Researcher: The target is the baseplate protein.
Target sequence: MAITTIGAHVSRALDFFAKQDVYFAIGRTSPWEDDNNPPSPNSDMTSLDEIIGFKKLDSIQLVIPDSSGTISYRESNWKPVAKEEAYTQKAKWVYIEATIKYDELPLGFYRQIGVYTGLVPKAGVDAGKTALLPDEVESAGVLEVVDNRKPSNRLEDQKEKLTMIIEF
Starting binder: SERERLERDLRYYRRQYVAAWEEAEQAQLRAWYAWVIEGAPSPVSQDPEDRAAAARYDEASRLHQEALDRLREFERRARQ

Here is the predicted structure of the unmutated complex.
Amino acid sequence: MAITTIGAHVSRALDFFAKQDVYFAIGRTSPWEDDNNPPSPNSDMTSLDEIIGFKKLDSIQLVIPDSSGTISYRESNWKPVAKEEAYTQKAKWVYIEATIKYDELPLGFYRQIGVYTGLVPKAGVDAGKTALLPDEVESAGVLEVVDNRKPSNRLEDQKEKLTMIIEF
Amino acid sequence: SERERLERDLRYYRRQYVAAWEEAEQAQLRAWYAWVIEGAPSPVSQDPEDRAAAARYDEASRLHQEALDRLREFERRARQ
């Protein structure tokens, strides 16, 4: 029986860390059957439901678990790892962030967060535009991660900060 | 039966909630585009009909949750 080694997991994290075309997506404006108990995502998904829009990552960091780390995520602490130390420290995780300003994407409830890689904006879209509506996207690329959540309501006077740790 | 009544109520309130969501979402999208593209002063619609749709959505959400909670409470008691 063949197995993948820690070096392979770290290599995949490094490949992701090096990407330049990674976006969060928010979607699913329609209610869950029970909004307090979102369903588990299906690994066969290739798209979010009712995509609202996409936001290019503000930052991406290689990370490892560390009880004294400064990054807090879902009751665990994490510390950044320099690219050059990735294999030595077994950094098979990335931490990603993006902030959506209230005027960048439609307001209202969303219930899904996704991570897309390889997104290509349509010709004519300003190269500096980091928030994209679905009709501004030529190809969304590959849906890498889906998180089904309780409804979050984006309001006119708030920023929405998205964070995620992805394990490879 | 009581279970059948609770299930029927839940289906009714779910239908109302989804309908209210559809109406409110369209109004929200129009308001956002008006604000960002057309220079309206606020992303919140000033149209009374759109405000009424948002209120119906909030109410429908609450009623749907209450129907769901009632069915879940019945199921918990039946398991004791």
Everything said here about structure or outcome is a computed prediction, not a laboratory measurement. The first mutant carries W21D and Q28N, both in the binder's helix 1. How does it compare with the parent, the starting binder?

Modeller: It is predicted to bind more weakly, so the parent stays unchanged. In the parent, the binder's Trp21 lies against the target's Thr29, Ser30 and Pro31, and its side chain hydrogen-bonds to the backbone of Thr29. The binder's Gln28 rests on the target's Leu107. The mutant's placement is too uncertain to say what Asp21 or Asn28 touches. A likely reason is size: both replacements are smaller, and Asp21 also swaps a broad aromatic surface for a charge.

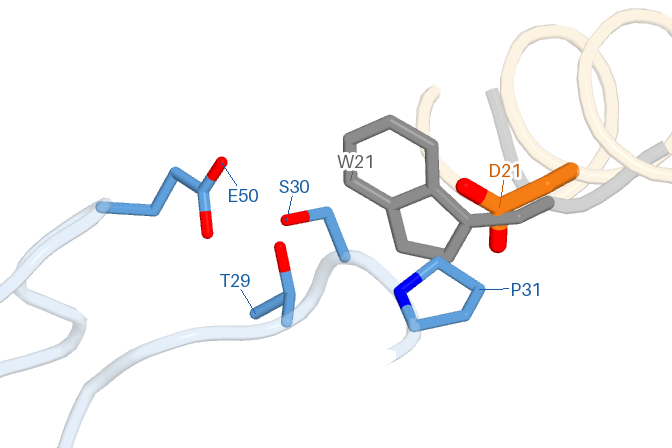
W21D laid onto the parent's pose, with the old side chain in gray, the new one in orange and target residues Thr29, Ser30, Pro31 and Glu50 in blue. In every panel, a dashed line is a polar contact in that particular model; the text follows the consensus of the predictions, so the two can differ.

Researcher: The next mutant pairs W21D with S42I, which puts a greasy side chain in the binder's loop. What happens?

Modeller: Binding is predicted to weaken, and the parent is kept. The binder's Ser42 has no steady contact with the target to lose, whereas Trp21 has its contacts with the 29–31 loop. Again the mutant has no dependable pose, so the new contacts are unknown. Losing the aromatic ring at position 21 probably matters, but this pair can't separate that from an effect of Ile42.

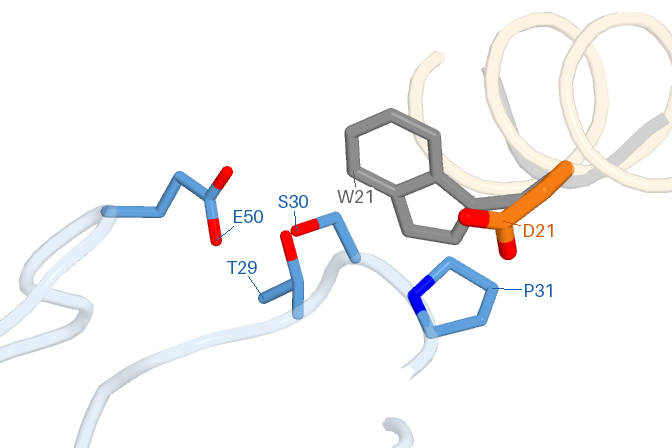
W21D laid onto the parent's pose, with target residues Thr29, Ser30, Pro31 and Glu50.

Researcher: Now W21D comes with E25W. One tryptophan leaves helix 1 and another arrives one turn further along. Is that an even trade?

Modeller: Not according to the calculation, which disfavors the mutant; the parent remains the starting binder. There, the binder's Glu25 hydrogen-bonds to the target's Thr29, close to where Trp21 sits. The prediction doesn't settle on a position for either new side chain. One inference is that an aromatic at 25 doesn't replace the one at 21, since the two positions need not face the same target surface.

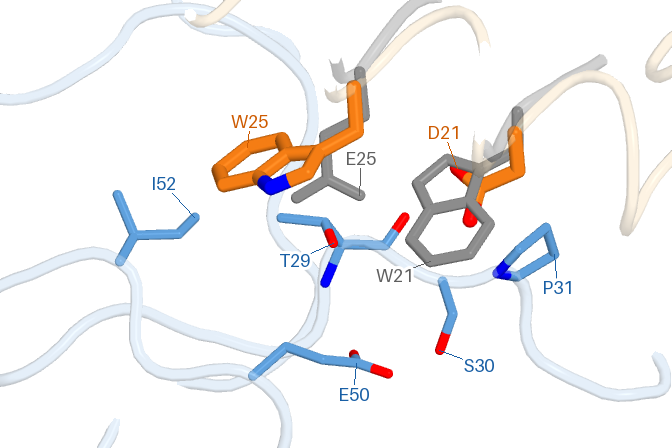
E25W and W21D laid onto the parent's pose, with target residues Thr29, Ser30, Pro31, Glu50 and Ile52.

Researcher: What about W21D with Y57R, where the second mutation is in helix 2?

Modeller: Predicted affinity is lower, so neither mutation is carried forward. The binder's Tyr57 touches the target's Phe109 and hydrogen-bonds to its Arg111. Arginine could repel Arg111, as both are positively charged, and Asp21 gives up the tryptophan surface as before. The mutant's contacts can't be read with confidence, and the pair doesn't show how the loss divides between the two.

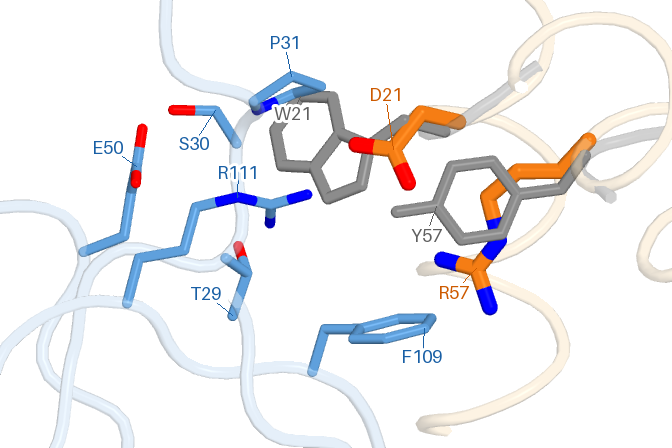
W21D and Y57R laid onto the parent's pose, with target residues including Pro31, Phe109 and Arg111.

Researcher: The next mutant leaves position 21 alone and brings in two phenylalanines: W32F in helix 1 and R72F in helix 2.

Modeller: It is predicted to impair binding, and the parent stands. The binder's Trp32 covers the target's loop from Asp103 to Leu107, and its side chain hydrogen-bonds to the backbone of Leu105. The binder's Arg72 forms a salt bridge with the target's Asp34. Phenylalanine can supply neither the hydrogen bond nor the charge, which plausibly explains the drop, although the mutant's own pose is unreliable and the two losses come together.

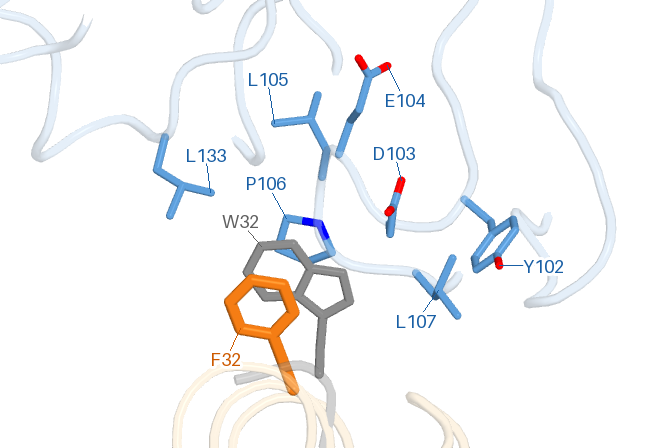
W32F laid onto the parent's pose, with target residues Tyr102 to Leu107 and Leu133.

Researcher: Then Y17E and Q28T, both in helix 1. Does a charged residue do the work of Tyr17?

Modeller: This mutant is predicted to bind more weakly, leaving the parent as it was. The binder's Tyr17 sits on the target's Pro31 and hydrogen-bonds to Asp35 and Arg111. Glu17 has no aromatic ring to lay on the proline, and its negative charge is poorly suited to a neighbor like Asp35. Thr28 is also shorter than the glutamine that reaches Leu107. No trustworthy pose shows which change costs more.

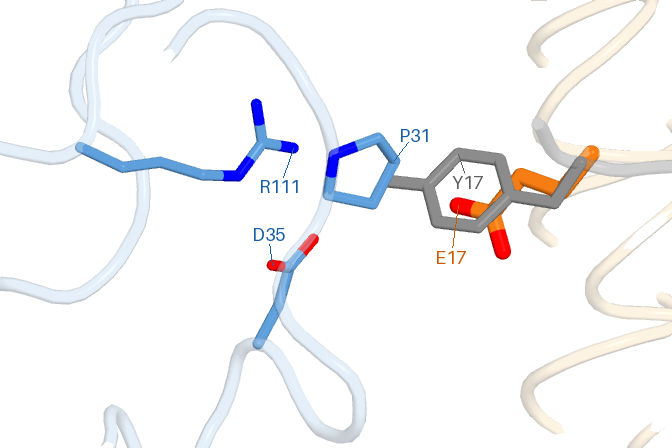
Y17E laid onto the parent's pose, with target residues Pro31, Asp35 and Arg111.

Researcher: E25W and Y57R have each been seen beside W21D. What if they are combined with each other, and Trp21 stays?

Modeller: The calculation strongly favors this mutant, which becomes the new parent carrying E25W and Y57R. Glu25's hydrogen bond to the target's Thr29 is replaced by Trp25 lying against Thr29 and Ile52. Arg57 keeps only a marginal contact with Phe109, and the binder's Tyr17 loses its hydrogen bond to Arg111. Meanwhile the binder's Trp21 leaves Ser30 and gains Phe109 and Arg111. The added aromatic surface at 25 is a reasonable explanation, but the pair was not split, so the credit remains shared.

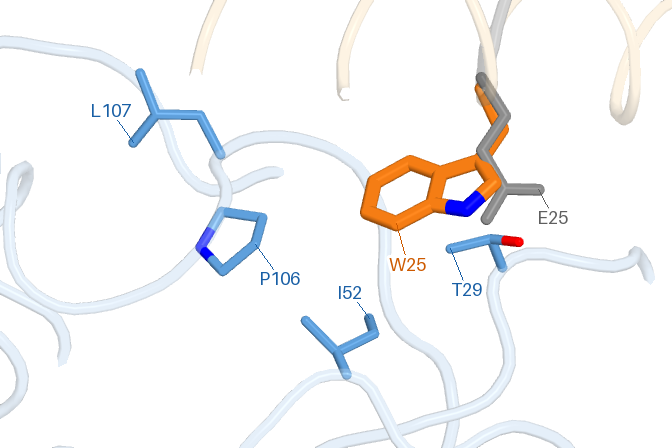
E25W, with target residues Thr29, Ile52, Pro106 and Leu107.

Researcher: With that parent in place, W21D and Q28N can be tried together again. Does the new background change the answer?

Modeller: The mutant is still predicted to bind more weakly than its parent, so E25W and Y57R go forward alone. In this parent, the binder's Trp21 touches the target's Pro31, Phe109 and Arg111, and Gln28 touches Leu107. This time the binder settles in a different pose: Asp21 forms a salt bridge with the target's Arg74, and Asn28 hydrogen-bonds to Lys92 and Glu167. The new polar contacts apparently don't make up for the original interface.

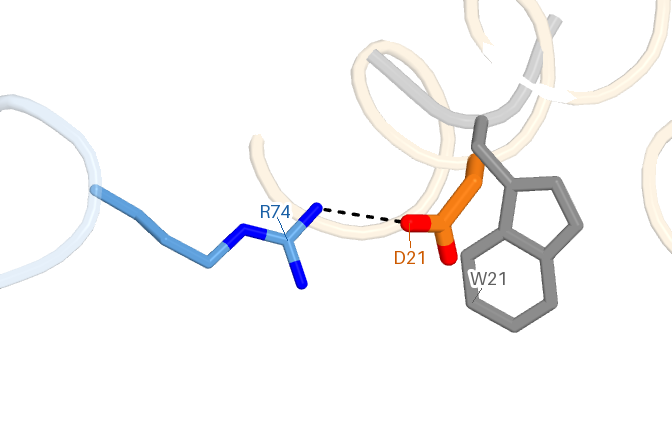
W21D, with the old binder laid onto the new pose, near target residue Arg74.

Researcher: Next is W21D with F74Y. The second mutation adds a hydroxyl to a helix 2 residue of the binder.

Modeller: Predicted affinity is much lower, and the parent is retained. The binder's Phe74 has no steady target contact, so the visible loss is at Trp21, with its contacts to Pro31, Phe109 and Arg111. An aspartate is too small to cover that surface, which may account for much of the drop. The mutant's placement is not dependable, and a contribution from Tyr74 can't be excluded.

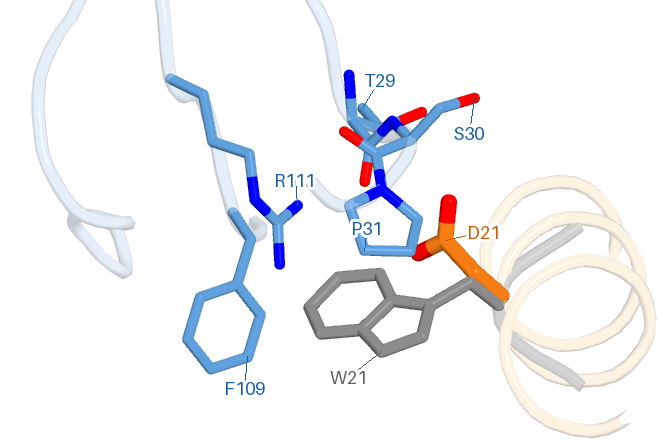
W21D laid onto the parent's pose, with target residues Thr29, Ser30, Pro31, Phe109 and Arg111.

Researcher: And W21D with A40H, a larger, polar side chain in the binder's loop?

Modeller: It is strongly disfavored by the calculation; the parent doesn't change. Ala40 makes no steady contact with the target, and nothing reliable shows His40 making one. The known contacts at stake are again those of the binder's Trp21. Losing its aromatic bulk fits the result, though His40 could also disturb the loop.

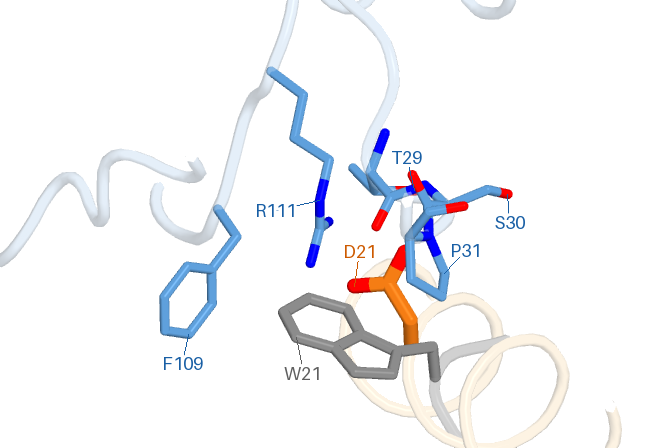
W21D laid onto the parent's pose, with target residues including Pro31, Phe109 and Arg111.

Researcher: W21D also appears with S61K, which adds a positive charge to helix 2. Could that help against a target loop rich in acids?

Modeller: The prediction says no: the mutant is expected to bind far more weakly, and the parent is kept. The binder's Ser61 has no steady target contact, and no confident arrangement shows Lys61 finding an acidic partner. Extra charge away from the established contacts seems unable to offset the loss of Trp21's surface, but the two mutations are not separated.

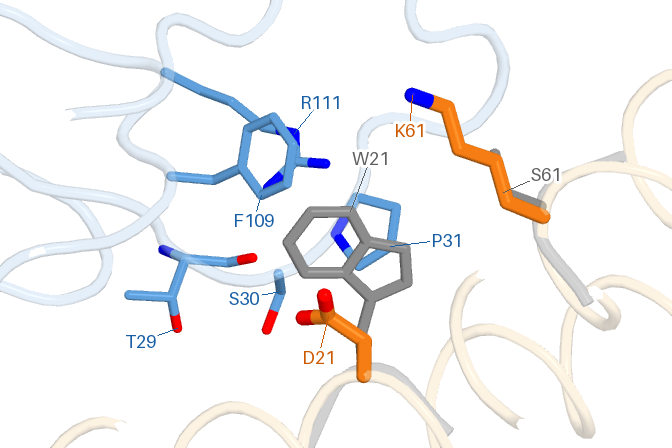
W21D and S61K, with target residues Thr29, Ser30, Pro31, Phe109 and Arg111.

Researcher: The following mutant has R14L at the start of the helix 1 interface and P43V in the loop.

Modeller: This pair is predicted to weaken binding greatly, so the parent remains. The binder's Arg14 hydrogen-bonds to the backbone of the target's Trp32 and lies against Glu33, despite sitting near the like-charged Arg28. Pro43 touches the target's Leu107 and Glu156. Leucine relieves the clash of charges but loses the hydrogen bond and the attraction to Glu33, a plausible cost. What Val43 contributes is unclear, because the mutant's pose is uncertain.

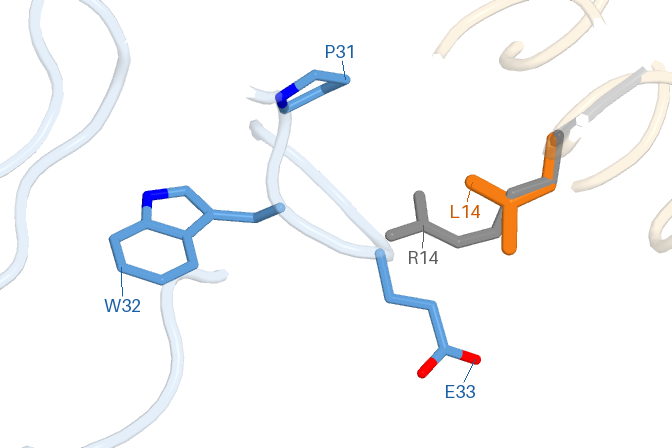
R14L laid onto the parent's pose, with target residues Pro31, Trp32 and Glu33.

Researcher: Tyr17 comes up again, this time as Y17W, together with L29N. The ring is kept at 17, and a polar side chain enters at 29.

Modeller: Binding is predicted to be strongly impaired, and neither mutation is adopted. In the parent, the binder's Tyr17 touches the target's Pro31 and hydrogen-bonds to Asp35, while Leu29 rests on Pro106. Tryptophan keeps an aromatic ring but lacks tyrosine's hydroxyl. Together with the earlier glutamate, this hints that position 17 needs both features. Asn29 may add to the loss, and the unsettled pose leaves the shares unknown.

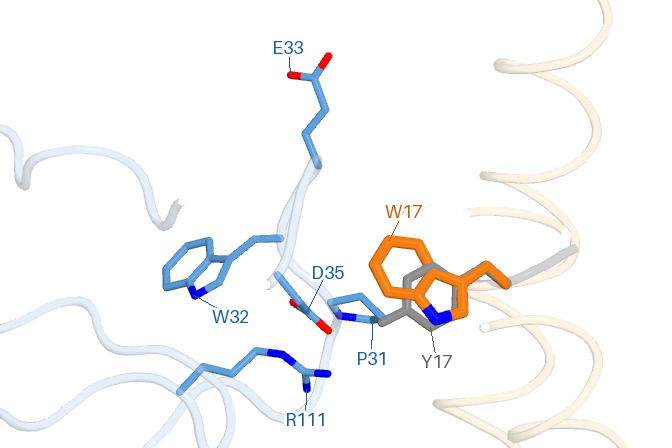
Y17W, with target residues Pro31, Trp32, Glu33, Asp35 and Arg111.

Researcher: Position 29 also has a gentler variant, L29M, paired with H64K in helix 2. Both look conservative. Are they?

Modeller: The calculation finds otherwise: predicted affinity is far lower, and the parent stays. The binder's Leu29 touches the target's Pro106, and the side chain of His64 hydrogen-bonds to the backbone of Glu33. Methionine is still hydrophobic, and lysine could in principle attract Glu33, so these contacts don't explain so large a drop. The mutant has no reliable pose to fill the gap.

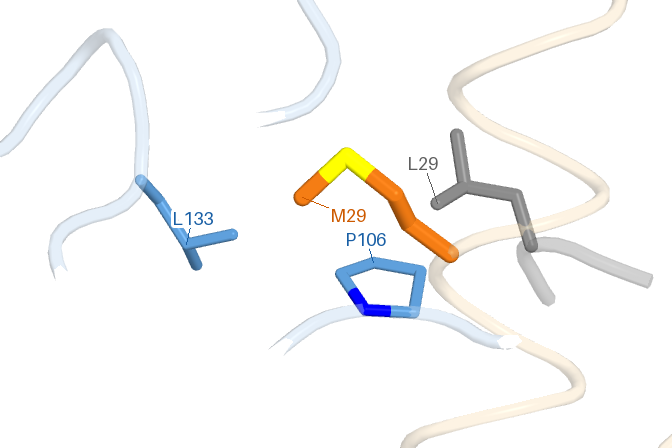
L29M, with target residues Pro106 and Leu133.

Researcher: S42I and F74Y have both appeared with W21D. Here they are paired with each other, on the parent that carries E25W and Y57R.

Modeller: This mutant is predicted to bind much more tightly, so S42I and F74Y join E25W and Y57R in the parent. Neither Ile42 nor Tyr74 makes a steady target contact. The changes appear elsewhere in the binder: Val44 reaches the target's Leu107 and its backbone hydrogen-bonds to Glu156, while Trp35 exchanges Asp103 for Glu156. Tyr33 loses Leu133, and Arg14 is no longer close to the like-charged Arg28. Ile42 may help the nearby loop settle, but that is a guess, and the contacts don't divide the gain between the two mutations.

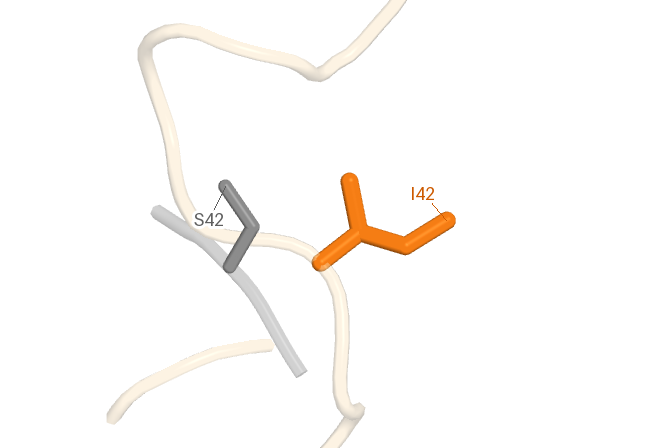
S42I, with no target residue close enough to be drawn.

Researcher: Which design is the overall best, and what does its sequence look like?

Modeller: It is this last parent, with E25W, S42I, Y57R and F74Y. It is predicted to bind far more tightly than the starting binder, through a confidently modelled interface.
Final design: SERERLERDLRYYRRQYVAAWEEAWQAQLRAWYAWVIEGAPIPVSQDPEDRAAAARRDEASRLHQEALDRLREYERRARQ

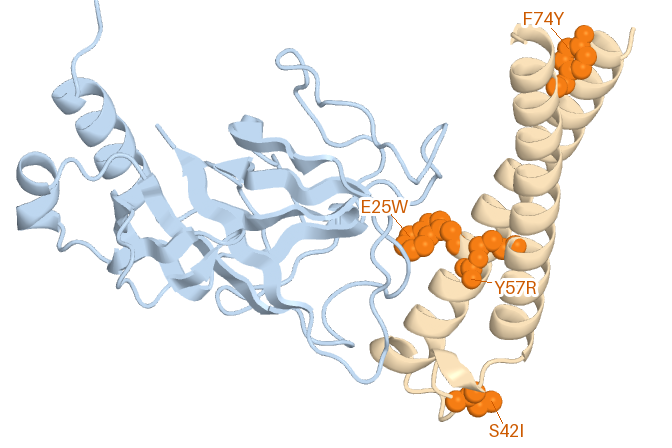
The whole final complex, with the target in pale blue, the binder in pale orange and the side chains that differ from the start as orange spheres.

Researcher: What, then, does this target want from a binder?

Modeller: The predictions favor a helix 1 rich in aromatic residues. Tryptophan at 21 covers the target's Pro31, Phe109 and Arg111, and tryptophan at 25 covers Thr29, Ile52 and Pro106. Tryptophan at 32 spans Asp103 to Leu107 and hydrogen-bonds to the backbone of Tyr102 and Leu105. Tyrosine suits 17, where neither glutamate nor tryptophan is tolerated in the pairs tried. Leucine at 29 and glutamine at 28 also look worth keeping: every mutant that changes them fares worse, though always with a second mutation present.

Researcher: And the charged and loop positions?

Modeller: The target's acidic residues favor arginine at 72, facing Asp34, and at 14, beside Glu33. In the loop, Val44 and Ser45 both engage Glu156, and Val44 also covers Leu107, so a loop that holds them in place is favored.

Researcher: What should be avoided?

Modeller: Above all, aspartate at 21. Every mutant containing it is predicted to be worse, including those with E25W, Y57R, S42I or F74Y, mutations that appear in the favored pairs. It was never tested alone, so this is a strong pattern rather than proof. The predictions also disfavor trading Trp32 and Arg72 together for phenylalanine, and they give no support to adding charge away from the interface in the hope of finding a partner. Finally, a residue that doesn't touch the target isn't necessarily neutral: S42I and F74Y together come with a large predicted gain, for reasons the contacts only partly show.